Biochemist: The target is a bacterial death-on-curing family toxin from a type II toxin-antitoxin system: MNAEQPEFLFREILDVLQERSLHLFGGLRGVRDDGLIHSALASAENALFYGGGDLFDVAAAYAFHLAQAQAFFDGNKRTAVAAMLVFLEGNGVHVSNTHDDAIYDAIIAFAERRMGKAELAAFLRQSAGQM

The starting nanobody, numbered sequentially along its chain, is: QVQLQESGGGLVQAGGSLRLSCAASGTIDLILYMGWYRQAPGKEREFVAAINLLGRTNYADSVKGRFTISRDNAKNTVYLQMNSLKPEDTAVYYCAVRLLIFRDLSVEEYWGQGTQVTVSS

Co-folded model of the target and the binder:
């Protein structure tokens, strides 16, 4: 049996994630530009296929591109972080029990261009490897 | 707070079937993973089967072809259909859930209290 490629995020799950984020924090539901969402999803998959990356590179790419795209009216950053976590957990990578909003702070650094995708991937590997 | 309620355990003769259920209740944002583990007396807890939010199922080699995991998202419930049971399947079966907490974007893990499955020859 050949190893299967990872389970990538499907478009509809992002709406679920935005709705849950907005339920807690408020804001305007909906999508400003659906093409930007599709581009972000494709960019994340390409981290695997063209960059020689691993699951952490794909996860970081999801977070980075979704947060940068600003494709939703509200909830973009939290949706991006949630998507990253859903991808990792859905592929058997447990990056659990991060405290003090460390993952969220890393995503803010991405959005402010203080950290690149590779640096986020390295952070995620370290977080998953800390037993 | 999340609570897990397992049911469906019991005593069954070898070759028989049981269906375990695990219902999650309480404040539930998003269930990422629901799975079953088991622990026989004197042994370490071992993985049995799991299903995740993206639809992937995984099984321990010892149960493949005999056990089937499924979920009902509307009820936040996972099921384990156990067919062709063997005495070696005798154990306490535990439900485990991994939950995304949107308030702090963390993943938390919850365990049930367990349900006894006893397979007699």
């Amino acid at each position: 049996m050949n190893a299967e490629q990872p389970e990538f995020l499907f478009r509809e799950i992002l709406d679920v994630l935005q709705e849950r984020s907005l339920h807690l924090f408020g804001g305007l539901r909906g999508v400003r530009d659906d093409g930007l969402i599709h581009s972000a999803l494709a960019s994340a998959e390409n981290a695997l296929f063209y960059g020689g990356g691993d699951l952490f590179d794909v996860a970081a790419a999801y977070a980075f591109h979704l947060a940068q795209a600003q494709a939703f009216f509200d909830g973009n950053k939290r949706t991006a972080v949630a998507a990253m976590l859903v991808f990792l957990e859905g592929n058997g990578v447990h990056v659990s029990n991060t405290h003090d909003d460390a993952i969220y702070d890393a995503i803010i650094a991405f959005a402010e261009r203080r950290m690149g995708k590779a640096e986020l991937a390295a952070f995620l590997r370290q977080s998953a490897g800390q037993m | 707070q999340v609570q897990l309620q397992e049911s469906g355990g019991g005593l069954v003769q070898a070759g028989g079937s049981l269906r375990l259920s695990c219902a999650a209740s309480g404040t539930i944002d998003l269930i990422l993973y629901m799975g079953w583990y088991r622990q026989a007396p004197g042994k370490e807890r071992e993985f049995v089967a799991a299903i995740n939010l993206l639809g992937r199922t995984n099984y321990a080699d010892s149960v493949k072809g005999r056990f089937t995991i499924s979920r009902d998202n509307a009820k936040n419930t996972v099921y384990l259909q156990m067919n062709s049971l063997k005495p070696e399947d005798t154990a306490v079966y535990y439900c485990a859930v991994r939950l995304l907490i949107f308030r702090d974007l963390s993943v938390e893990e919850y365990w049930g209290q367990g349900t006894q499955v006893t397979v007699s020859s």

Structural biologist: All the structures and binding changes here are computed predictions, not experimental observations.

Biochemist: What does the binder swap R56N do in CDR2?

Structural biologist: Predicted affinity is essentially unchanged, so R56 stays. Asparagine gives up a salt bridge with target E7 and a hydrogen bond to the target's Q5 backbone, but bonds to its G90 backbone, which may compensate.

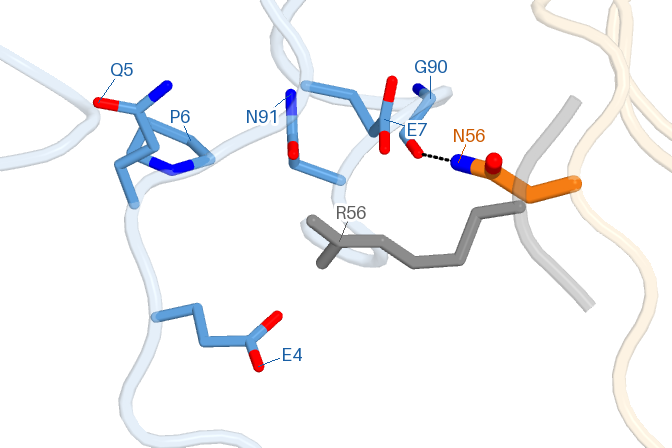
R56N near target Q5, E7 and G90, with the old side chain gray, the new one orange and target residues blue. Dashes in these pictures mark polar contacts in a single prediction; a bond that most other predictions lack is treated as absent in the text.

Biochemist: And L32K, in CDR1?

Structural biologist: The predicted effect is strongly negative. Leucine rests against target V86 and E89, whereas lysine leaves the model unable to place the binder reliably. Despite the nearby glutamate, a charge seems unwelcome here.

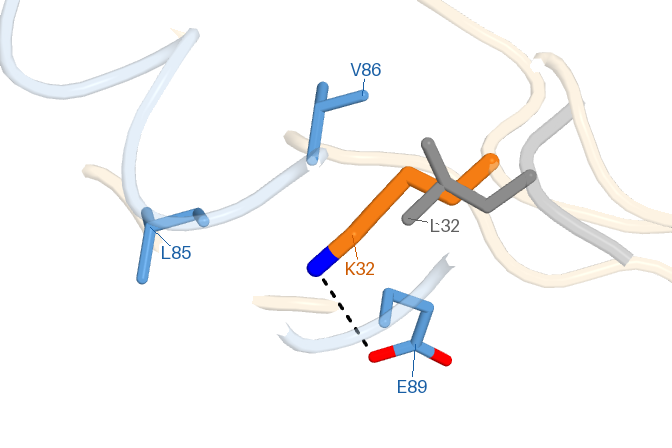
L32K beside target L85, V86 and E89.

Biochemist: What about the uncharged L32Q?

Structural biologist: It comes out behind in the prediction. Glutamine still meets target V86 and E89, but a polar amide probably suits that valine less well than leucine's hydrocarbon does.

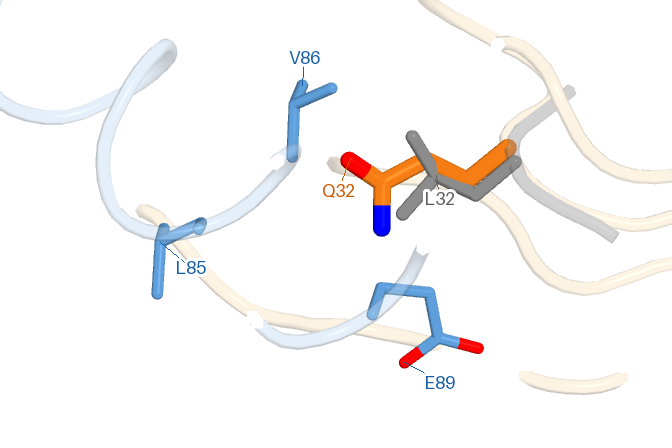
L32Q with target L85, V86 and E89.

Biochemist: How does L32F fare?

Structural biologist: Predicted affinity falls. The ring touches target E89 but loses V86, and the binder shifts, breaking its N52 hydrogen bond to the target's G90 backbone. Phenylalanine may be too bulky, and L32 remains.

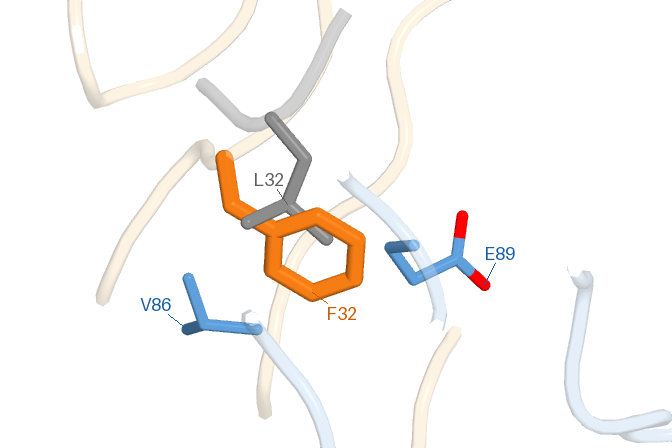
L32F next to target V86 and E89.

Biochemist: What happens with R98L in CDR3?

Structural biologist: It comes out far behind in the prediction, with no dependable placement. Arginine forms a salt bridge with target E89 and a hydrogen bond with H94. Leucine's side chain can do neither, which likely explains the loss.

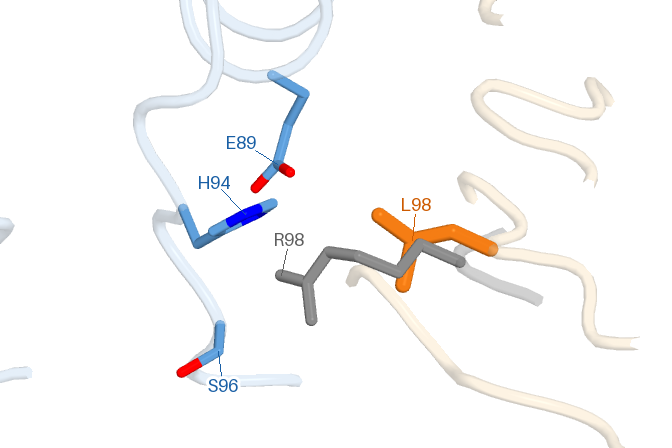
R98L near target E89, H94 and S96.

Biochemist: The next round combines N52D, F102Y and V107L.

Structural biologist: The predicted effect is negative. Binder D52 loses the hydrogen bond to target G90, Y102 gains one to the target's L17 backbone, and L107 trades target E89 for V95. No single swap can be blamed, and none is kept.

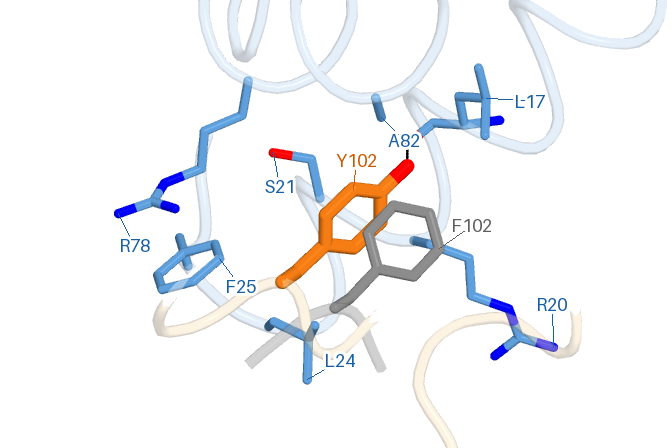
F102Y among target L17, R20, S21, L24 and F25.

Biochemist: And L105F, in CDR3?

Structural biologist: Predicted affinity rises, making this the new baseline. Leucine touches target V81 and Y104, while phenylalanine spans R78, V81, L85 and I107. The broader ring probably covers this largely hydrophobic helical surface more fully.

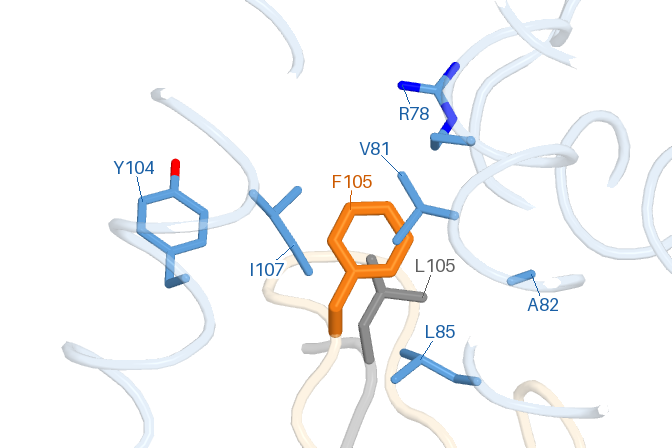
L105F with target R78, V81, L85, Y104 and I107.

Biochemist: What about L30M, L54V and F105L together?

Structural biologist: They come out behind in the prediction and are dropped. Binder M30 adds target R20, but V54 touches only I13, where leucine reached target E7, L9, F10, V86 and G90. Binder L105 loses target L85. The reversal at 105 fits the previous round, though shortening 54 could also hurt.

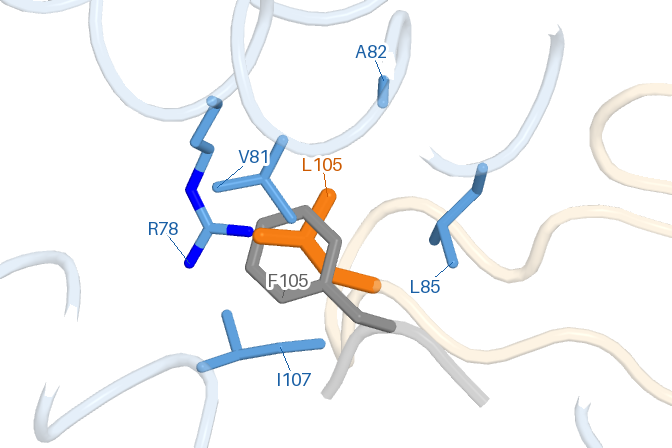
F105L facing target R78, V81, L85 and I107.

Biochemist: And D29F, L53V and L54F?

Structural biologist: The predicted effect is positive, and all three enter the baseline. In CDR1, F29 settles against target L17 and A82, where aspartate had touched L24 and made a backbone hydrogen bond to R20. In CDR2, V53 keeps target V86 but releases I13, which F54 picks up alongside E7, L9, F10 and G90. Better hydrophobic coverage is a plausible reason, but the credit cannot be divided.

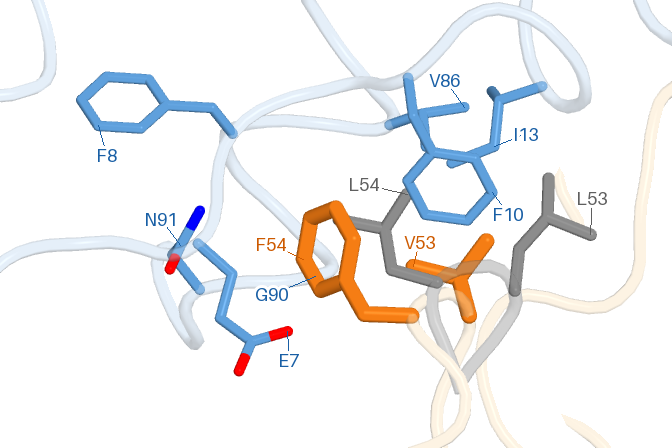
L54F and L53V near target E7, F10, I13, V86 and G90.

Biochemist: What does L32I do?

Structural biologist: Predicted affinity holds level, so leucine stays. Isoleucine keeps target E89 and loses V86, while binder F29 and F54 gain contacts. A similarly sized aliphatic side chain seems acceptable.

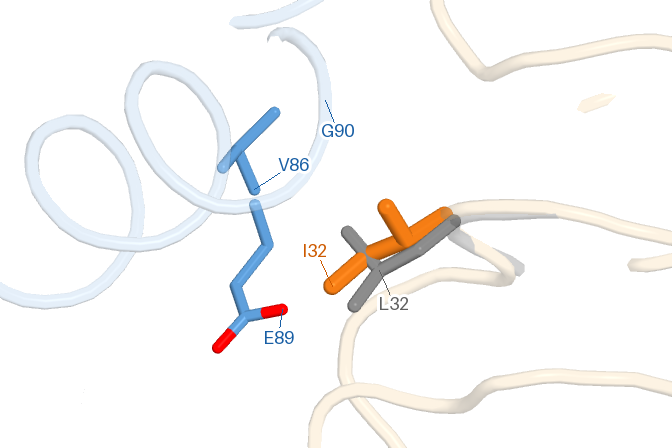
L32I beside target V86, E89 and G90.

Biochemist: And R103S, in CDR3?

Structural biologist: The predicted effect is neutral, and it is not adopted. Both side chains only graze target R78, so there is apparently little to lose.

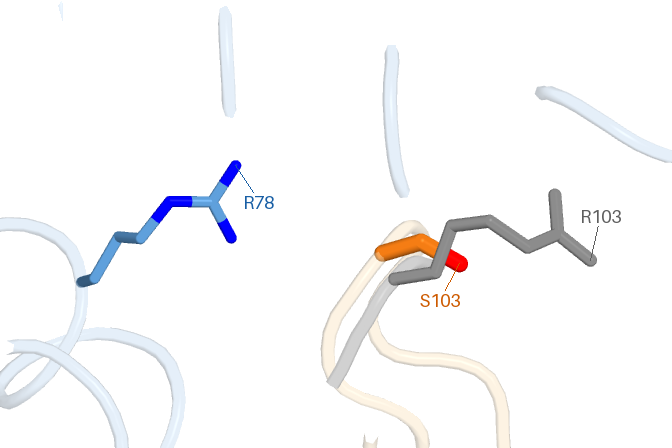
R103S near target R78.

Biochemist: How about N52H, R98I and V107T?

Structural biologist: Predicted affinity falls sharply, and the model finds no trustworthy arrangement. Binder N52 only brushes target G90 in this baseline, while V107 lies against E89. Removing R98's bonds to target E89 and H94 echoes R98L, though the other swaps may contribute.

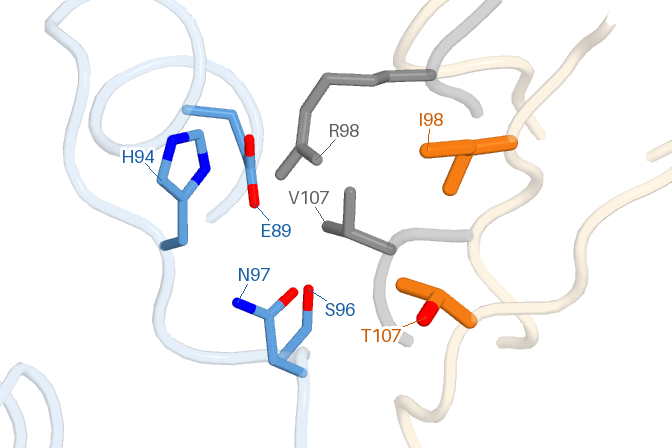
V107T and R98I near target E89, H94 and S96.

Biochemist: What comes of F105H?

Structural biologist: It comes out far behind in the prediction. Histidine retains target V81 and L85 but loses R78, A82 and Y104, and binder F102 loses its backbone hydrogen bond to target R78. A smaller, polar ring seems poorly matched to this patch.

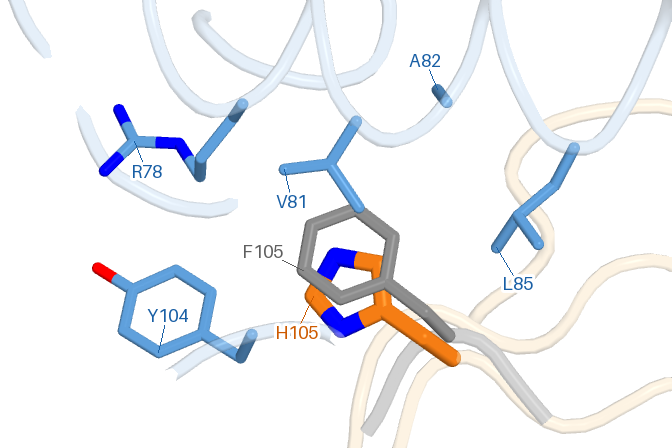
F105H with target R78, V81, A82, L85 and Y104.

Biochemist: And R103L?

Structural biologist: Predicted affinity hardly moves, so arginine remains. Leucine also just skims target R78, suggesting this position is indifferent to side-chain chemistry.

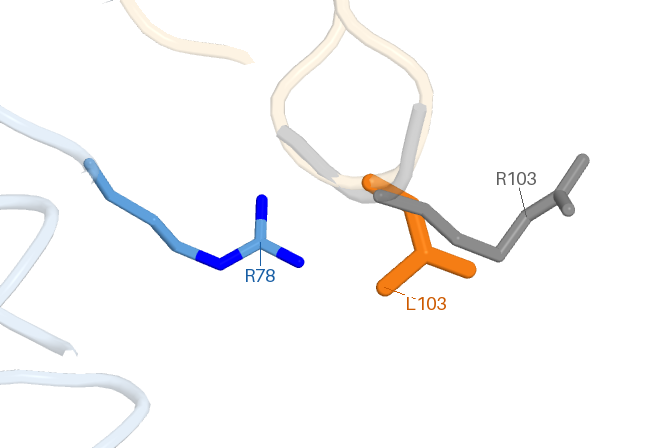
R103L next to target R78.

Biochemist: What about L32V, N52Y and F105A together?

Structural biologist: They come out even in the prediction, and the baseline stands. Binder V32 loses target V86, Y52 leans on G90, and A105 scarcely reaches V81 and L85. The binder shifts, bringing its I28 against target R20, H23 and L24. That may offset losing the ring, so it does not show that alanine alone is harmless.

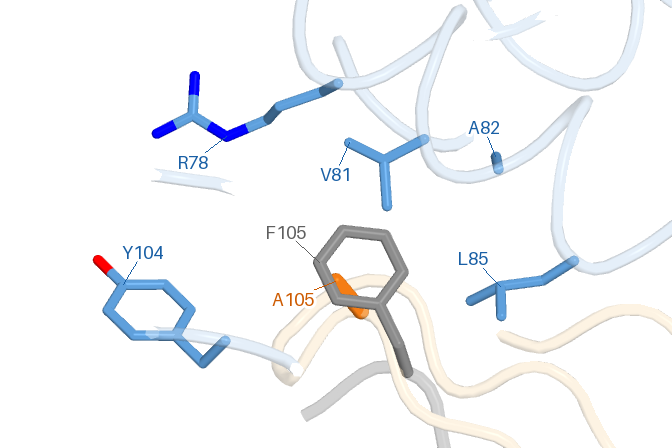
F105A facing target R78, V81, A82, L85 and Y104.

Biochemist: How does S106L in CDR3 fare?

Structural biologist: The predicted effect is negative. Serine has no lasting target contact, and leucine only brushes the target's polar N97 and D100. Binder F29 and L30 both leave target L17, so the cost may be indirect.

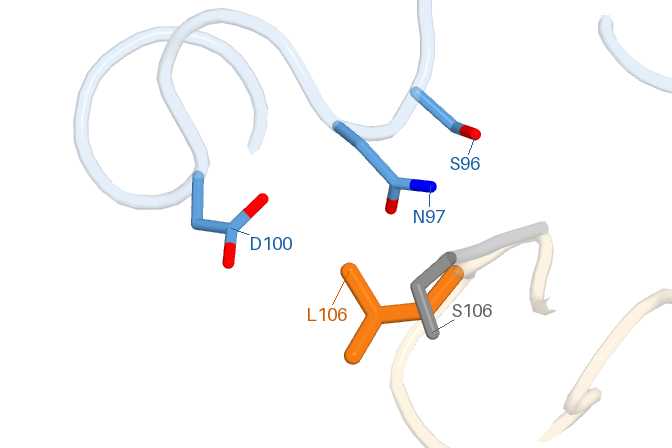
S106L near target S96, N97 and D100.

Biochemist: And I28P, in CDR1?

Structural biologist: Predicted affinity stays about the same, and isoleucine is retained. It only grazes target R20, whereas proline meets R20, H23 and L24. However, binder F29 loses target L17 and A82, perhaps cancelling the gain.

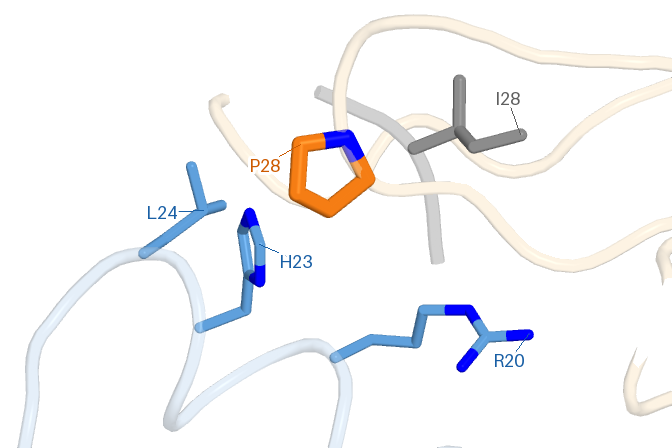
I28P beside target R20, H23 and L24.

Biochemist: What does F102L do in CDR3?

Structural biologist: It comes out ahead in the prediction and becomes the baseline. Leucine keeps target L24 and the backbone hydrogen bond to R78, exchanging S21 and F25 for R20 and H23. Binder F29 now reaches target S21, so the smaller side chain may give that ring room.

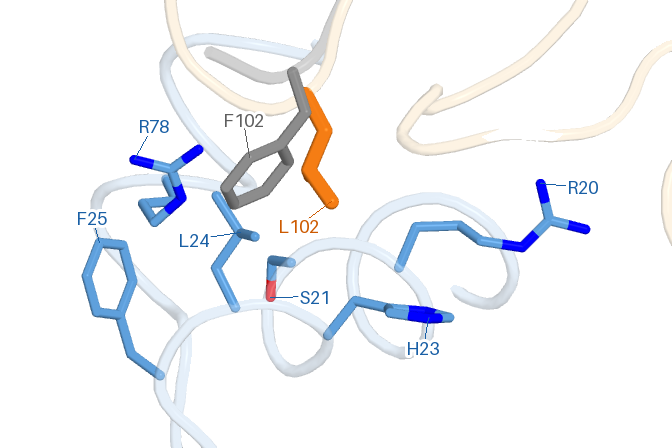
F102L among target R20, S21, H23, L24, F25 and R78.

Biochemist: Which design is best overall?

Structural biologist: The one carrying D29F, L53V, L54F, F102L and L105F, which has a confidently modelled interface and comes out far ahead of the start in the prediction: QVQLQESGGGLVQAGGSLRLSCAASGTIFLILYMGWYRQAPGKEREFVAAINVFGRTNYADSVKGRFTISRDNAKNTVYLQMNSLKPEDTAVYYCAVRLLILRDFSVEEYWGQGTQVTVSS

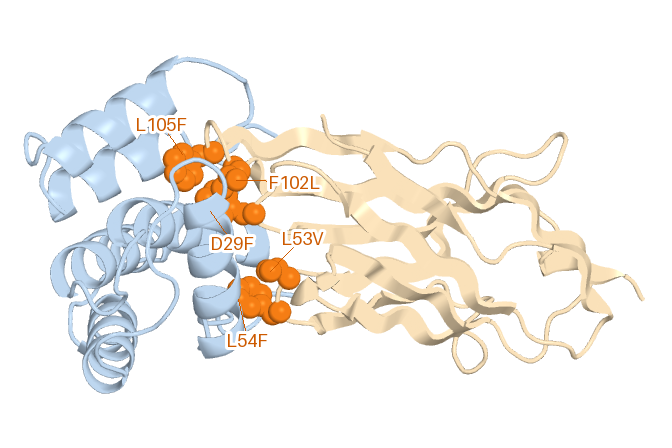
The final complex, with the target pale blue, the binder pale orange and the changed side chains as orange spheres.

Biochemist: So what does this target want from a binder?

Structural biologist: The predictions favor well-fitted hydrophobic side chains across its helices. Binder 105 does best with phenylalanine against target V81, L85 and I107, 102 with leucine near target L24, and 32 with leucine or isoleucine beside target V86 and E89. Binder F29 over target L17 and A82, V53 at V86, and F54 near L9 and I13 are favored as a set.

At the polar edge, the predictions favor keeping binder R98, although its bonds to target E89 and H94 are not evident in the final model. Binder 56 tolerates asparagine, and 103 accepts serine or leucine. They argue against lysine, glutamine or phenylalanine at 32, aliphatic replacements at 98, histidine at 105 and leucine at 106.